The target is a YdhG-like domain-containing protein.

Target sequence: MAKEKSYEGFTEDERAAMKDRATELKKSARSGTSAKKAETEKQALLDTVAAMPDDDRAIAEALHAIVTKNAPDLAPKTWYGMPAWAKDGQVVLFLKPAGKFKMRYAEVGFSETAQLDDGDIWPTVYAVTTINPAIEKQLTALVKRAAG

Starting nanobody, numbered sequentially along the chain: QVQLVESGGGSVQAGGSLRLSCAASGKTSNIYVYGWFRQAPGKEREGVAALKVRGGTTYYADSVKGRFTVSLDNAKNTVYLQMNSLKPEDTALYYCAADLQLFPGYLVPEVYAYWGQGTQVTVSA

Predicted complex (target, then binder):
């Protein structure tokens, strides 16, 4: 099978992520009303999380609960196949699961739109290997700040 | 909602120049990246140039490096593509695209959410 030239030079994981993004855009364009679009996007996040290996799924479920409780204006969606939470169509934070991306840890990442500025240097990506009450407390504080 | 309208296309002799414009309207404050794409008859749409709004970082296809320049007048919400030293191979329908956020794929058309209708560029030998 001939490869598409537009994807040449990307890793296999990057190509898969871009195909996921293209599918997300196509589904979003078909959803019609804003309410149906939001529900479709939320269900895509839930389905993605349900399919994760146990360690990633535990982190993703906890993070989704934290965002739902503490930053309810952020809308759940998938973004390049990752769980993400967005404000006005812009992702504020996302979860890069360890299994799918073949990493030692999951990453909770915060985009440029997250309100985490603190002087001239601040962290925007956090490695997460497990979930427990102490880590949930840290993530809750970060989510509250990031959402503004 | 973002709307994009291209202009500035036309016919030019090889070696000539054209400047394309793309006026953005709607929720333009949320635009993260603009891209220029092109599609020649019988070929797939391909990335030409892209510009991140914040920081001004630019990306170019190898085939246009040194000849094309993408720029943004953020006050006018208008992105430009200056095309110099044009070749017959640059003949195509040129599209402006935008997205509210990209991860990888600045020159990959399938990951852009908003598109203009295109403007034709024809370069004669």

All structures and binding outcomes here are computed, not measured.

What happens if the nanobody takes Leu102→Trp and Pro109→Ile, both in its CDR3 loop?

Prediction: Predicted affinity decreases sharply. Leu102 only grazes the target's Trp79 and Tyr80, and Pro109 has no lasting contact, so lost contacts explain little. The edited nanobody cannot be placed reliably on the target, perhaps because added bulk or the missing proline reshapes the loop. The starting sequence remains the working design.

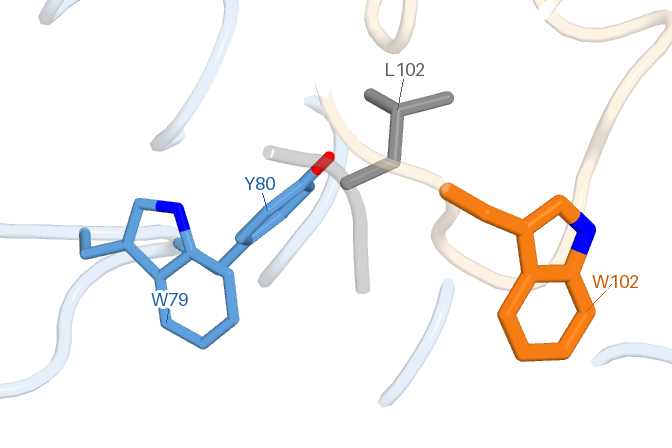
Leu102→Trp is shown near target Trp79 and Tyr80, with the old side chain gray, the new one orange and target residues blue. Each close-up shows one of several predicted models, with close polar atoms joined by dashes; the text counts only contacts that most of the models share.

What about editing two CDR3 acids, with Asp99→Glu and Glu110→His?

Prediction: This design is a poorer predicted binder. Asp99 forms a salt bridge with target Arg21, while Glu110 rests against target Ala22, near the like charge of target Glu4. Histidine could ease that repulsion, but the new arrangement is too uncertain to show which edit costs more.

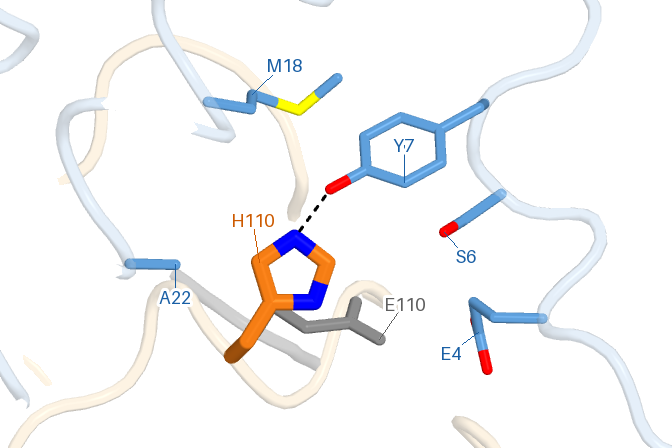
Glu110→His is shown with target Glu4, Tyr7, Met18 and Ala22.

How does the nanobody fare with Asn30→Arg in CDR1 and Phe103→Gln in CDR3?

Prediction: The pair is predicted to impair binding greatly. Asn30 hydrogen-bonds to the backbone of target Asp88 and lies against target Gln90. Phe103 nestles against the target's Trp79 and Tyr80. No dependable complex emerges, though glutamine is plausibly a weak substitute for a ring among aromatic neighbours.

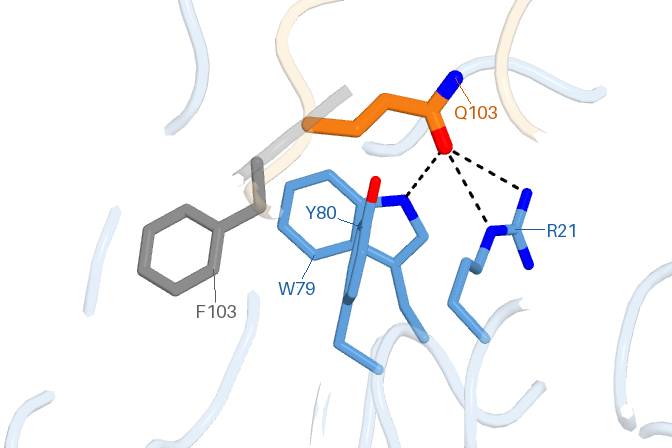
Phe103→Gln is shown with target Arg21, Trp79 and Tyr80.

And if CDR3 carries Gln101→Ile and Phe103→Arg?

Prediction: The result is a much poorer predicted binder, with no trustworthy placement. Gln101 hydrogen-bonds to target Ser111 and the backbone of target Val91, which an isoleucine side chain cannot do. Arginine replaces the ring at 103 with a flexible, charged chain. Either edit could be responsible.

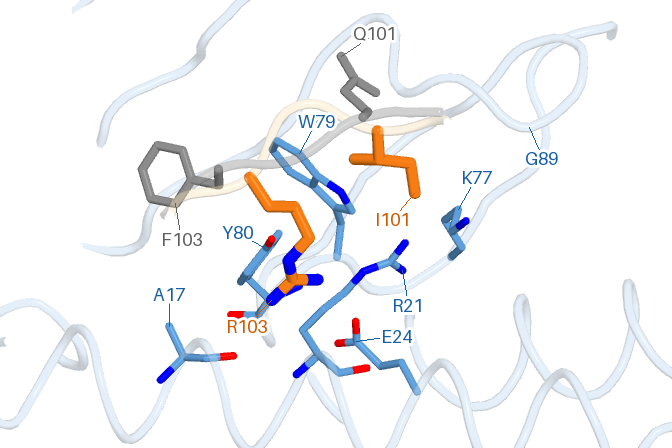
Gln101→Ile and Phe103→Arg are overlaid on the earlier design's pose, near target Arg21, Lys77, Trp79 and Tyr80.

What do Tyr32→Lys in CDR1 and Leu102→Met in CDR3 do?

Prediction: Predicted affinity decreases. Lys32 forms a salt bridge with target Glu112, which tyrosine only skims, but Met102 holds no stable contact. Nearby, the binder's Leu100 loses its packing against target Gly89, Phe103 its backbone hydrogen bond to target Tyr80, and Pro104 its packing against target Met18. The new charge pair apparently cannot repay a loosened CDR3.

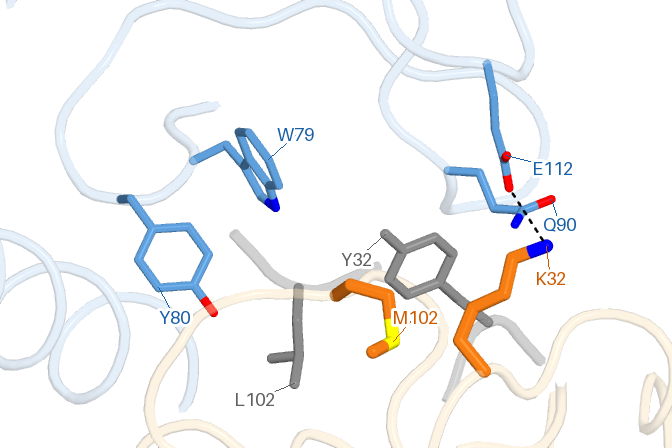
Tyr32→Lys and Leu102→Met are shown with target Trp79, Tyr80, Gln90 and Glu112.

What if the same positions take Tyr32→Leu and Leu102→Arg?

Prediction: These edits are also predicted to impair binding. Leu32 stays marginal, while Arg102 pairs with target Glu112, and the binder's Lys27 with target Asp88. However, Asp99 loses its bridge to target Arg21, and both Phe103's backbone hydrogen bond and Pro104's packing with target Tyr80 disappear. The hold on Tyr80 may matter more than the added bridges.

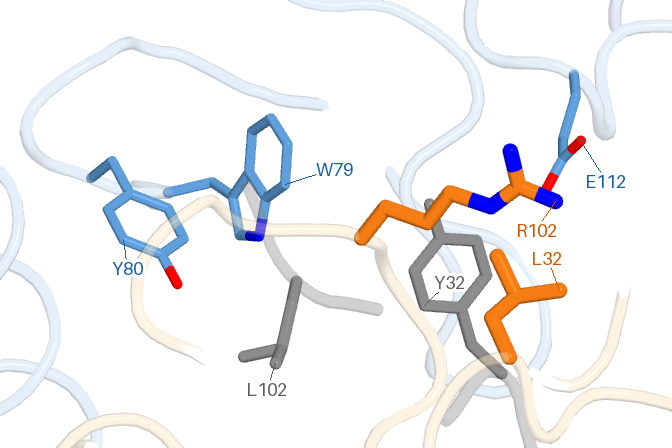
Tyr32→Leu and Leu102→Arg are shown with target Trp79, Tyr80 and Glu112.

Further along CDR3, what follows from Gly105→Asp and Tyr112→Ile?

Prediction: There is a large decrease in predicted affinity. Gly105 brushes the target's Phe10 and Met18, and Tyr112 brushes its Leu25. The edited complex is unresolved, but a charge beside that nonpolar patch, or the loss of glycine's backbone freedom, could be costly.

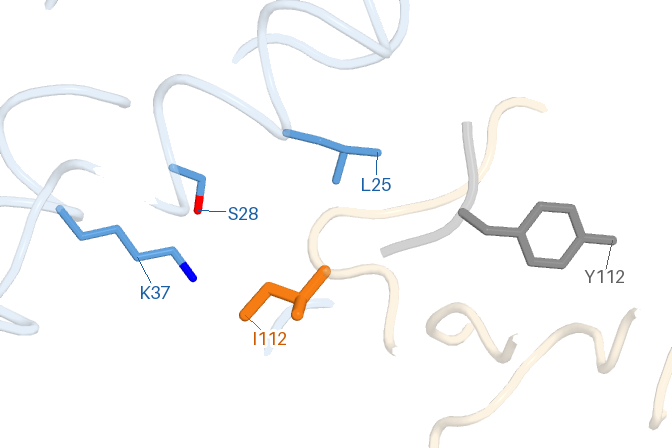
Tyr112→Ile is overlaid on the earlier design's pose, near target Leu25, Ser28 and Lys37.

How about Gln101→Glu together with Phe103→Tyr?

Prediction: This is a better predicted binder, and it becomes the working design. Glu101 keeps glutamine's packing against target Trp79 and Val91 and its hydrogen bond to the Val91 backbone. It gives up the bond to target Ser111, but gains salt bridges to target Arg21 and Lys77 and a backbone hydrogen bond to Trp79. Tyr103 preserves phenylalanine's contacts, while Pro104 slips off target Met18. An acid between two positive side chains is the likely benefit, although the edits are not tested apart.

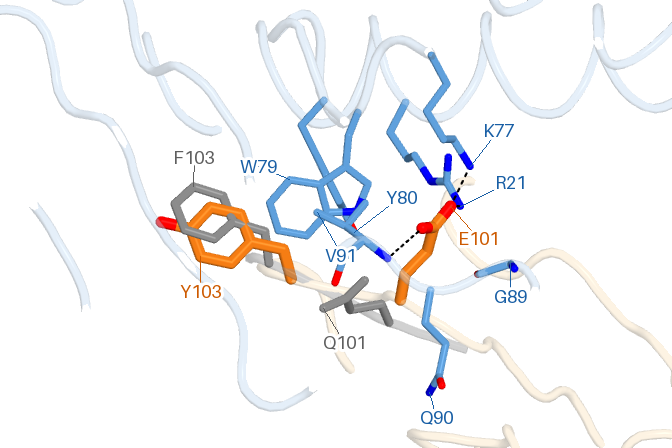
Gln101→Glu and Phe103→Tyr are shown with target Arg21, Lys77, Trp79, Tyr80 and Val91.

From here, what is the effect of Val111→Met and Ala113→Tyr, late in CDR3?

Prediction: They are predicted to impair binding severely. Val111 fits against Met18 and Arg21 on a target helix, and Ala113 just reaches target Leu25. Larger side chains may crowd that helix, though no reliable structure confirms it.

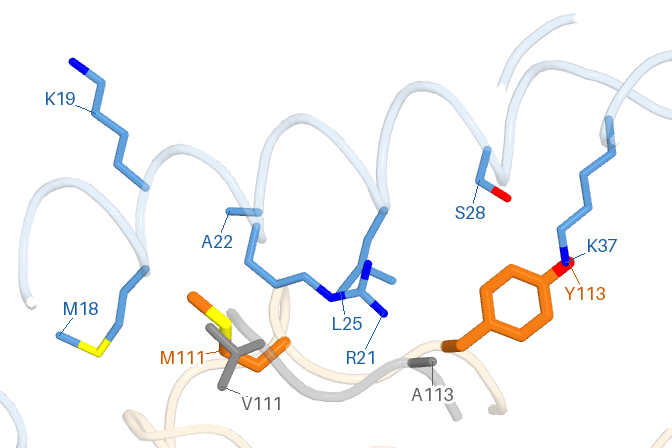
Val111→Met and Ala113→Tyr are shown with target Met18, Arg21, Ala22 and Leu25.

What comes of two isoleucines, Tyr103→Ile and Val108→Ile?

Prediction: Predicted affinity decreases steeply, and the nanobody's position becomes uncertain. Tyr103 lies against the target's Trp79 and Tyr80, and Val108 against its Tyr7, Phe10 and Met18. Isoleucine is nonpolar, but it may lack the flat shape for the first site or overfill the second.

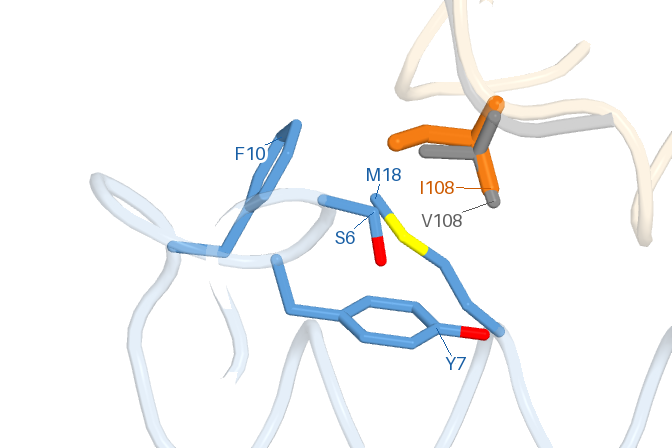
Val108→Ile is shown with target Ser6, Tyr7, Phe10 and Met18.

Where do Val53→Thr in CDR2 and Tyr106→Phe in CDR3 lead?

Prediction: Predicted affinity is essentially unchanged, and the edits are not kept. Neither position engages the target consistently, before or after. Elsewhere, Glu101 gains packing against target Gln90 and Asp99 loses its bridge to target Arg21, which suggests that this bridge is dispensable.

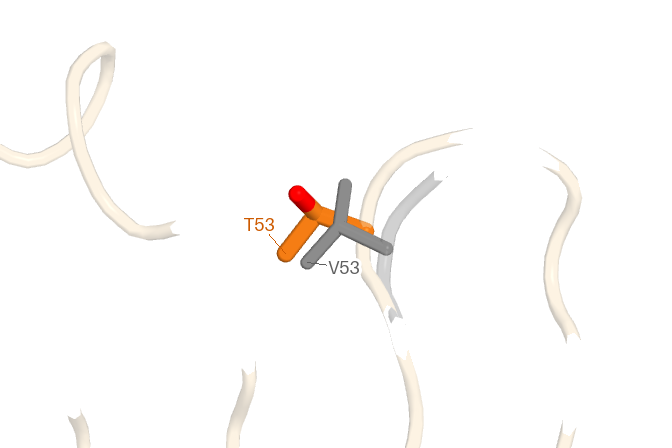
Val53→Thr is shown with no target residue near enough to draw.

What if two CDR3 glutamates become tryptophans, Glu101→Trp and Glu110→Trp?

Prediction: This design is a far poorer predicted binder and settles into no convincing complex. Glu110 is by now peripheral, whereas Glu101 bridges target Arg21 and Lys77. A bulky, neutral ring cannot make those bridges, which probably accounts for part of the loss.

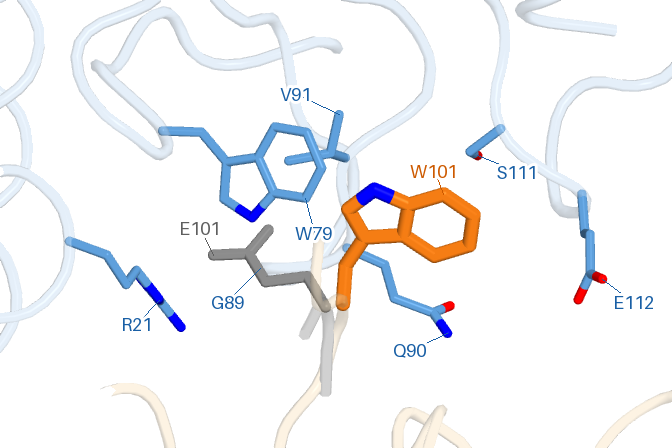
Glu101→Trp is shown with target Arg21, Trp79, Gln90 and Val91.

How do Glu101→Asp and Leu102→Phe compare with the working design?

Prediction: Predicted affinity decreases. Asp101 still contacts target Trp79 and Val91, but forms neither salt bridge. Phe102 only grazes Trp79, and Tyr103 loses its backbone hydrogen bond to target Tyr80. Aspartate has the same charge but is one carbon shorter, so reach seems to matter.

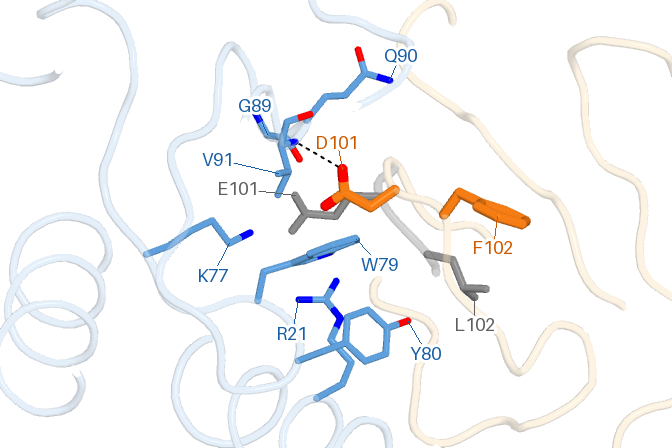
Glu101→Asp and Leu102→Phe are shown with target Arg21, Lys77, Trp79, Tyr80 and Val91.

What should we expect from Tyr103→Gly with Gly105→Thr?

Prediction: The combination is predicted to impair binding greatly. Glycine removes the ring that meets target Trp79 and Tyr80, while threonine adds a branched side chain near target Phe10 and Met18. Without a credible new structure, lost packing and a distorted loop both remain possible causes.

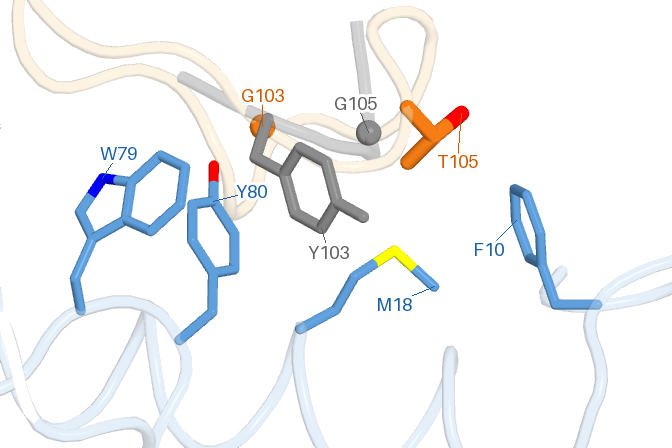
Tyr103→Gly and Gly105→Thr are shown with target Phe10, Met18, Trp79 and Tyr80.

And what of Val53→Thr paired with Pro104→Leu in CDR3?

Prediction: Predicted affinity increases greatly, and both edits enter the working design. Pro104 leans on target Tyr80. Leu104 keeps the backbone hydrogen bond to that residue but extends its side chain to target Phe10, Glu14 and Met18. Glu101 trades packing against target Arg21 for target Gln90, and Asp99 loses its salt bridge. Thr53 has no lasting contact and appears earlier in a neutral design, so leucine's coverage of this largely nonpolar patch probably drives the gain.

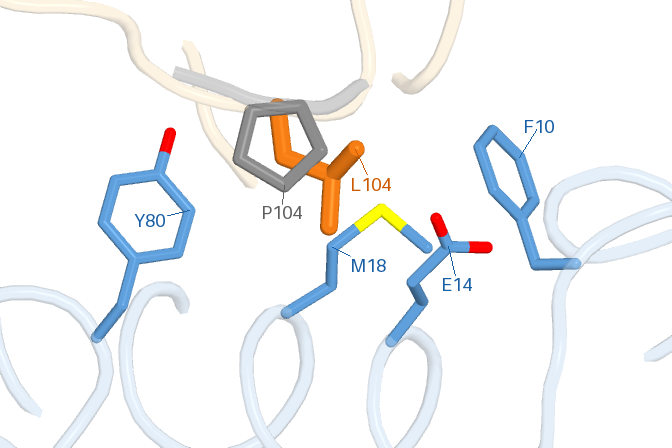
Pro104→Leu is shown with target Phe10, Glu14, Met18 and Tyr80.

What happens with Tyr32→Arg and Leu104→Thr?

Prediction: The design is a poorer predicted binder. Arg32 gains packing and a salt bridge with target Glu112. Thr104 retains target Met18 and the backbone bond to target Tyr80, but no longer covers target Phe10 and Glu14. That lost surface seems to outweigh the new bridge.

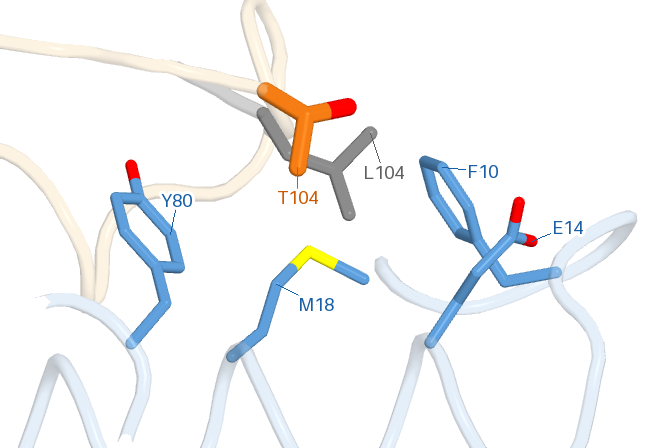
Leu104→Thr is shown with target Phe10, Glu14, Met18 and Tyr80.

The best design overall carries Val53→Thr, Gln101→Glu, Phe103→Tyr and Pro104→Leu. It is a far better predicted binder than the start, with a confidently modelled interface.

Final sequence: QVQLVESGGGSVQAGGSLRLSCAASGKTSNIYVYGWFRQAPGKEREGVAALKTRGGTTYYADSVKGRFTVSLDNAKNTVYLQMNSLKPEDTALYYCAADLELYLGYLVPEVYAYWGQGTQVTVSA

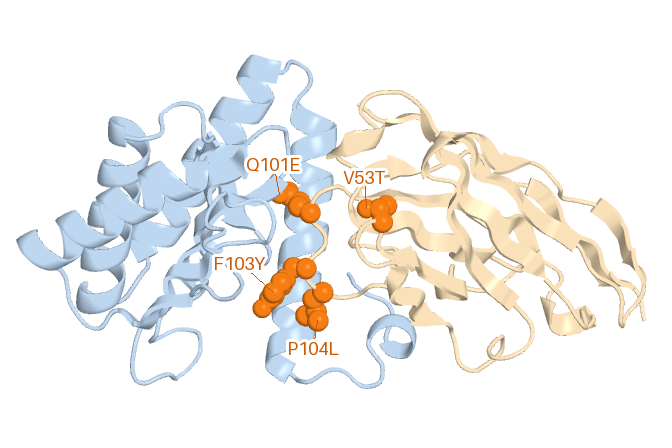
The whole final complex is shown with the target pale blue, the binder pale orange and side chains that differ from the start as orange spheres.

What, then, does this target want? The predictions favor an interface carried by CDR3: glutamate at 101 to reach target Arg21 and Lys77, an aromatic ring at 103 against target Trp79 and Tyr80, and leucine at 104 over target Phe10, Glu14 and Met18. Compact valines at 108 and 111 complete the packing around Met18. The binder's Asn30 and Leu100 hold the target's Asp88 to Gln90 stretch, and its framework Glu44 pairs with target Lys3.

The predictions disfavor designs that shorten or greatly enlarge binder residue 101, remove the ring at 103, replace Leu102 or Gly105, or enlarge those valines, although paired edits leave individual blame uncertain. They also favor preserving CDR3's packing and its backbone hydrogen bonds to target Tyr80 over trading them for salt bridges to target Glu112.